The target is a DUF4145 domain-containing protein from Actinomycetes.

Target sequence: MSDFWITQKPDVWAPQYVEGQAPADVPQAIAKAAGEAHRGHSIGNYMSAILMARTVIEATAKDKGIGVRGLQPKIEELRAREFIREHVKEEAHEIRHFGNDMAHGDLDIPVVEEDSAEVLTLMDEILNEVYQSPARLAAARERRLARRDIGSHA

Starting minibinder sequence: SSELERLIEEMKKALEEIFKEDPESEIEIKPAYDPKTNTLTLIVEIELSQPPTMKQLENVLKVLKKYYPKIKKVLKKEYGIKNLKIKLIL

Every structure and binding outcome here comes from prediction, and none from measurement.

Our calculations indicate that E28V with M54E disfavors complex formation. The binder's E28, in strand 1, starts in a salt bridge with target R69, while its M54, in helix 2, rests against target S48 and M52. Valine cannot form that bridge, and glutamate brings charge to a largely nonpolar contact. Either could matter, but the variant cannot be placed reliably on the target.

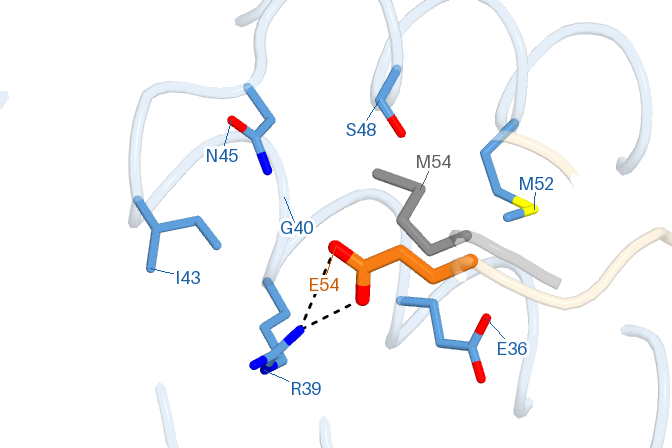
The binder's M54E near target E36, S48 and M52, with the old side chain gray, the new one orange and target residues blue. Each close-up shows one of several predicted models, with close polar atoms joined by dashes; a bond that most other predictions lack is treated as absent in the text.

The E58Q, K65M, L88I variant should bind less tightly than the running best, still the starting design. In the binder, E58 hydrogen-bonds to target N45, K65 lies against target L107, and L88, in strand 3, meets target L51. The new binding mode is too uncertain to show which replacement is responsible.

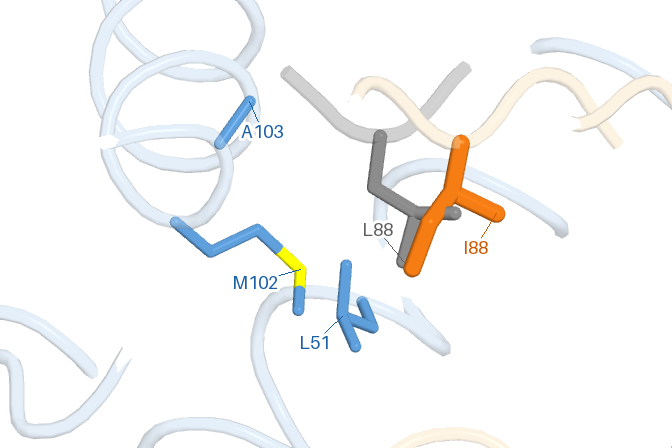
The binder's L88I near target L51, M102 and A103.

Predicted binding for E47K, K65H and K85E together is far worse. The binder's E47 only grazes target R69, and its K85 grazes target H104 and G105. A lysine at 47 could repel that arginine, but with two charges reversed, the contact at 65 altered and no dependable model of the complex, this remains a guess.

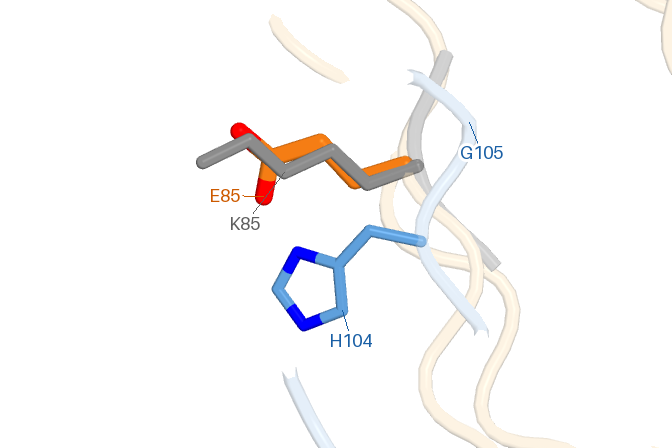
The binder's K85E near target H104 and G105, with the variant laid onto the earlier design's pose.

Next comes K70E, I89A and L90I, and the prediction is an improved binder. Binder position 70 stays clear of the target, 89 still brushes target R54, and the terminal residue 90 still rests on target T55. The binder's M54 gains side-chain contact with target E36, but so small a change hardly explains the result. All three replacements are carried forward.

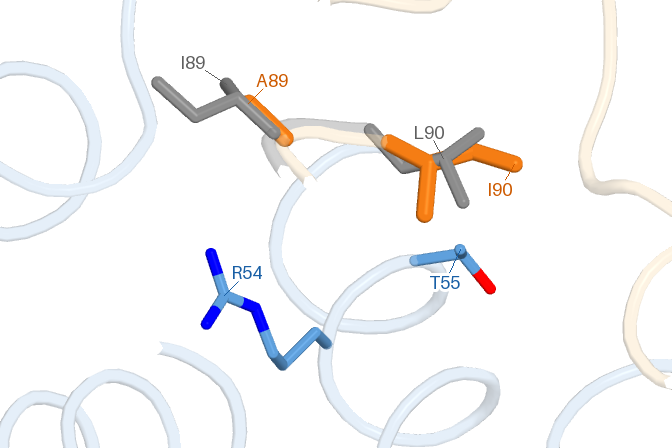
The binder's L90I and I89A beside target R54 and T55.

With E47K, E58I and A89D, computed binding worsens sharply, and no reliable complex emerges. In the running best, binder E47 forms a salt bridge with target K62, which lysine would turn into repulsion. Isoleucine cannot keep the hydrogen bond from binder position 58 to target N45, and aspartate adds charge near target R54. Both variants containing E47K fare very poorly, although neither isolates it.

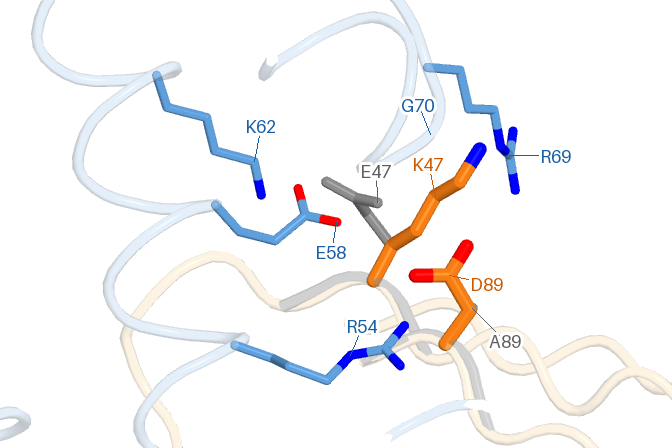
The binder's E47K and A89D near target R54, K62 and R69, with the variant laid onto the earlier design's pose.

The predicted verdict on P51L is improved binding. The proline, in a binder loop, touches target A29, A33 and A59. Leucine keeps these contacts and also reaches target I30 and T55, probably filling a hydrophobic hollow lined by small helical residues. This replacement stands alone, so it earns the credit and joins the running best.

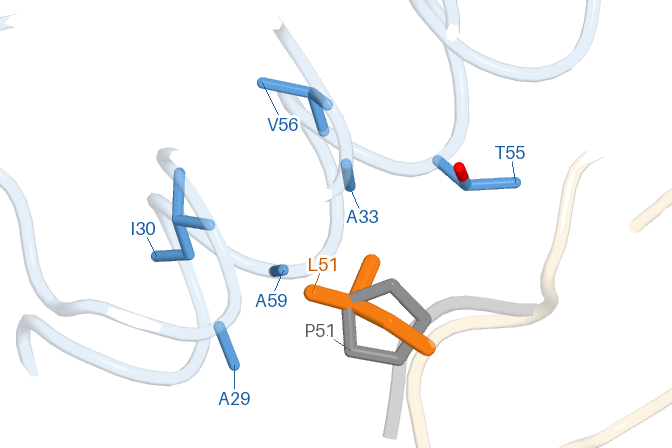
The binder's P51L among target A29, I30, A33, T55 and A59.

Calculations suggest that L51N, K65H and Y68L together weaken the complex. Polar asparagine retains only target T55 from the leucine's hollow. In helix 2, binder position 65 trades a salt bridge with target D108 for contact with target L107, and position 68 loses a hydrogen bond to the backbone of target G105. Each loss could contribute.

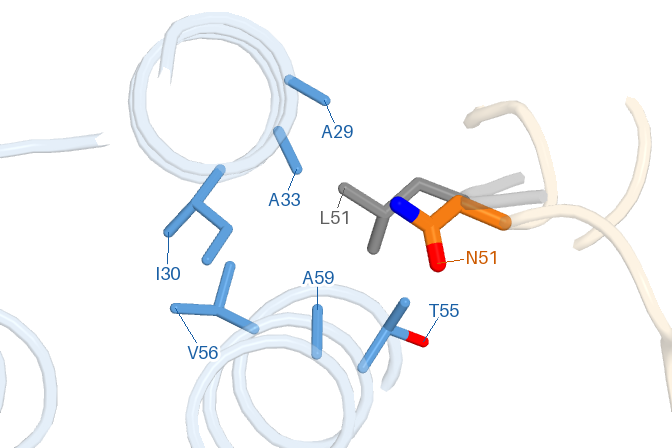
The binder's L51N near target A29, I30, A33, T55 and A59.

The L51G, K85R variant should bind less tightly than the running best. Glycine has no side chain and leaves the hollow empty. Binder position 85 exchanges contact with target H104 for a salt bridge to target D101, while the polar bonds from binder K65 and Y68 disappear. The new bridge apparently cannot offset these losses.

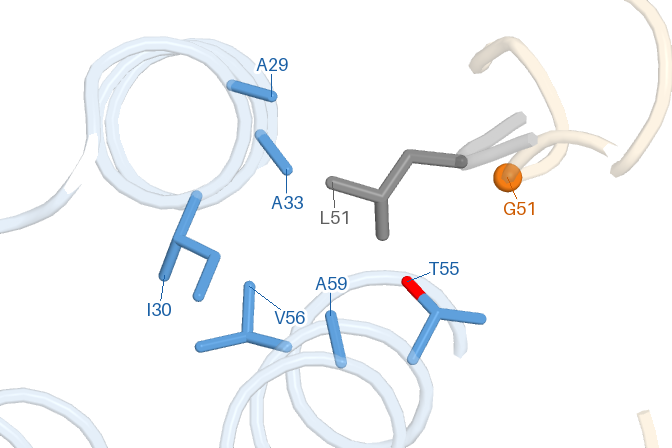
The binder's L51G near target A29, I30, A33, T55 and A59.

For P52V, binding is likely worse. Valine in this binder loop keeps the proline's contact with target T55 and adds target M52, but the bridge between binder K65 and target D108 is lost. Proline restricts the backbone, so it may help hold the neighboring leucine in place. An extra contact need not make a better design.

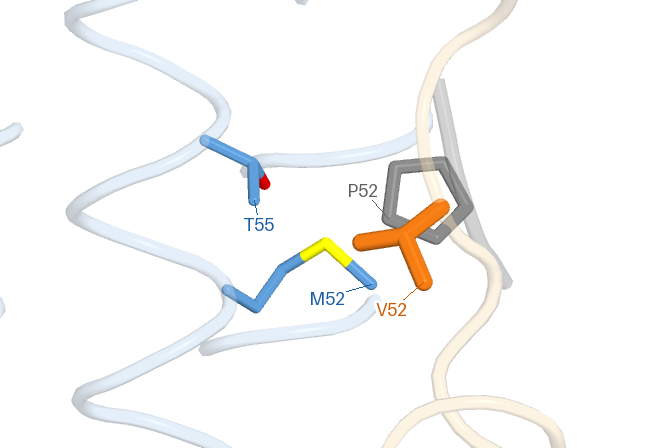
The binder's P52V beside target M52 and T55.

Next is E58K with L61M, predicted to give an impaired binder. Lysine gives up the hydrogen bond to target N45 and only skims that residue and target S48. Methionine keeps the leucine's contacts with target M47 and L51 and extends to target M102. The missing hydrogen bond is a plausible cause, though the more flexible methionine may also carry a cost.

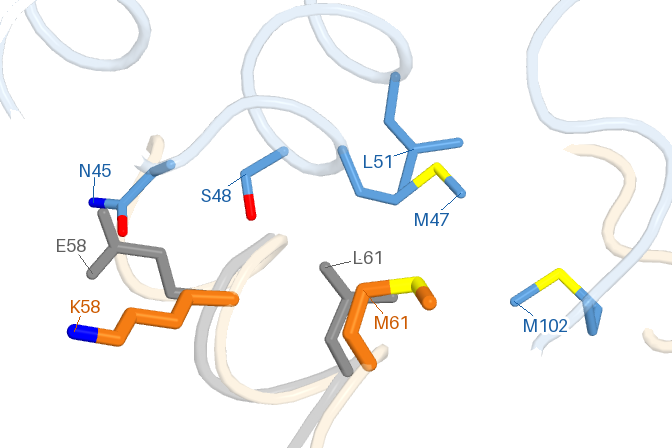
The binder's L61M and E58K near target N45, M47, S48, L51 and M102.

When P52D, L84V and I86A are combined, modelled binding worsens. Aspartate leaves target T55, and valine loses a faint contact with target G105. In strand 3, binder I86 touches target A103 and shares a backbone hydrogen bond with it, and alanine keeps neither interaction. Binder Y68 also loses its hydrogen bond. Shorter side chains may let this edge of the binder slip.

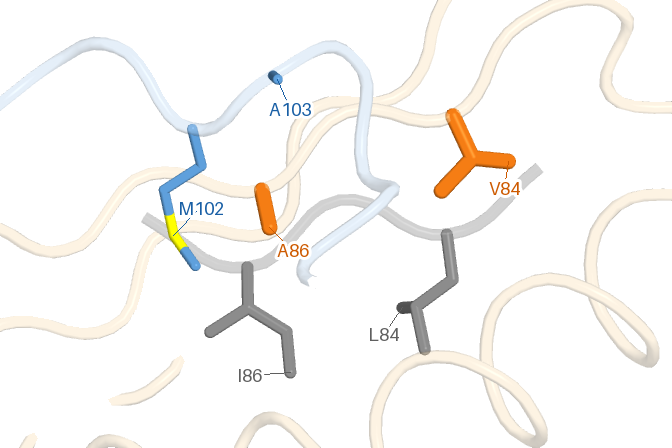
The binder's I86A and L84V near target M102 and A103.

The computed verdict on L51F, M54N and K85Y is reduced binding. Phenylalanine keeps the leucine's partners and adds target V56, and tyrosine stays against target H104. Asparagine hydrogen-bonds to target E36 but abandons target S48 and M52. Binder L57 gains target S48, while binder P52 loses target T55 and the K65 salt bridge breaks. The ring may be too bulky, or the methionine's nonpolar contacts may be missed.

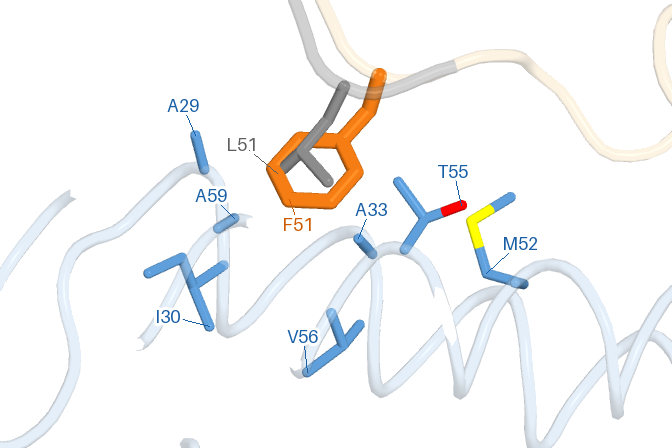
The binder's L51F among target A29, I30, A33, T55, V56 and A59.

Our calculations indicate that L51V, E58L and L88V disfavor the complex. Valine at binder position 51 makes only faint contact with target A29, A33 and A59, and seems too short for the hollow. Leucine at 58 lies against target N45 and S48 without a hydrogen bond, while valine at 88 keeps target L51 and M102. The first two replacements are the likelier causes.

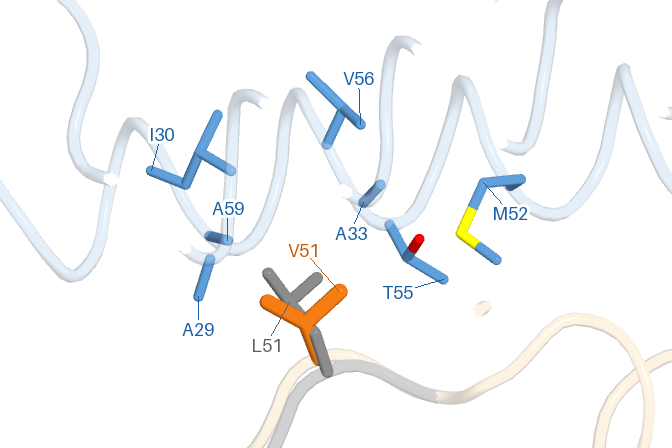
The binder's L51V near target A29, I30, A33, T55 and A59.

The K65R, L88I variant should bind more tightly than the running best. Arginine loses the bridge to target D108 and only brushes target L107, so that bridge seems dispensable. Isoleucine keeps target L51, lets go of target M102 and gains a backbone hydrogen bond to target R54, while binder K87 now meets target N100. Strand 3 may sit better, perhaps because β-branched residues suit strands. L88I also appeared in an earlier, poorer variant, so context appears to matter. Both replacements are kept.

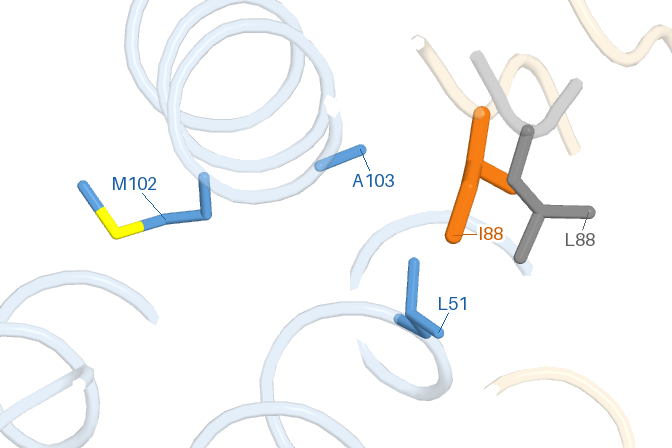
The binder's L88I near target L51, M102 and A103.

With E58D, Y68Q and K87I, binding is likely better. The shorter aspartate hydrogen-bonds to target S48 as well as N45, and glutamine preserves the tyrosine's contact with target L107. Binder position 87 leaves target N100, and binder I88 loses its bond to target R54. The added hydrogen bond is an attractive explanation, though not an isolated one. All three enter the running best.

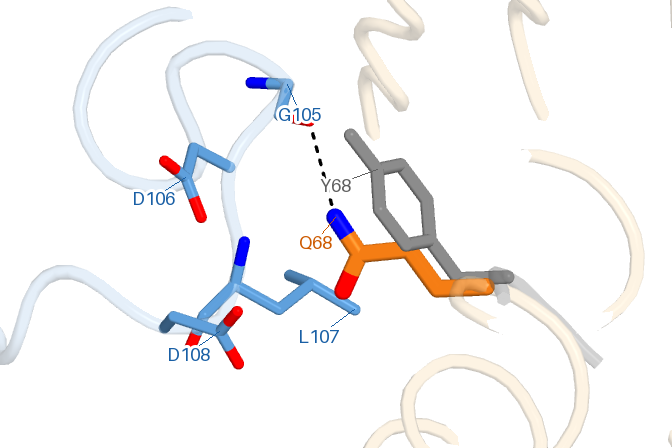
The binder's Y68Q near target G105, D106, L107 and D108.

Next is L4A, and the prediction is an equivalent binder. Neither side chain at this position in binder helix 1 makes lasting contact with the target. A backbone hydrogen bond between binder I90 and target R54 disappears without evident cost. The replacement is not kept.

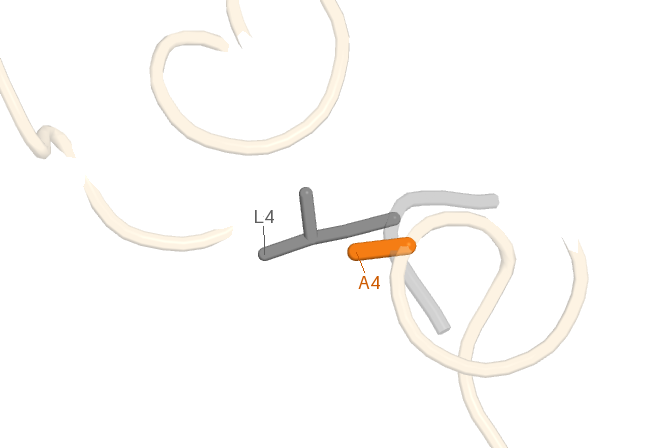
The binder's L4A, with no target residue close enough to be drawn.

The best design overall carries P51L, E58D, K65R, Y68Q, K70E, K87I, L88I, I89A and L90I. It is predicted to bind far better than the starting design, with a confidently modelled interface.

Final sequence: SSELERLIEEMKKALEEIFKEDPESEIEIKPAYDPKTNTLTLIVEIELSQLPTMKQLDNVLKVLRKYQPEIKKVLKKEYGIKNLKIIIAI

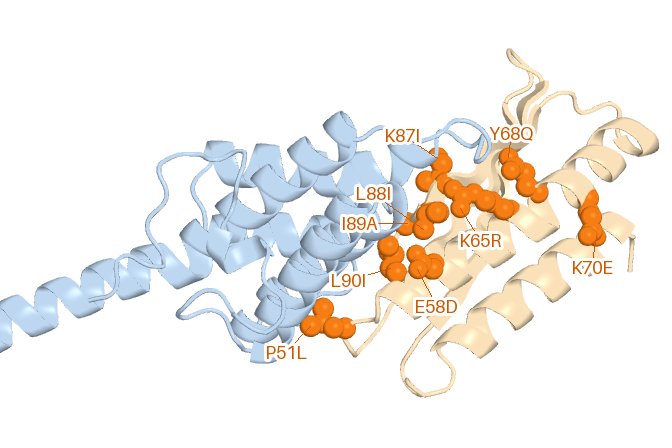
The final complex, with the target pale blue, the binder pale orange and side chains that differ from the start as orange spheres.

The predictions favor a hydrophobic center on the binder. The clearest preference is leucine at 51, in the hollow formed by target A29, I30, A33, T55 and A59, with proline beside it at 52. Binder M54, L57, L61, I88 and I90 cover the adjoining surface around target M47, L51, M52 and T55.

At the edges, the predictions favor a small hydrogen-bond acceptor such as aspartate at binder position 58, facing target N45 and S48. Binder R65 and Q68 lie against target L107, and binder I86 joins the target loop at G105 through the backbone.

The computed results argue against shrinking binder L51 or making it polar or aromatic, replacing P52, and putting polar residues at 54. They also discourage losing the hydrogen bond at 58, trimming I86 and placing lysine at 47 near the target's basic residues. Only the conclusions on P51L and P52V rest on single replacements, so the other preferences are more tentative.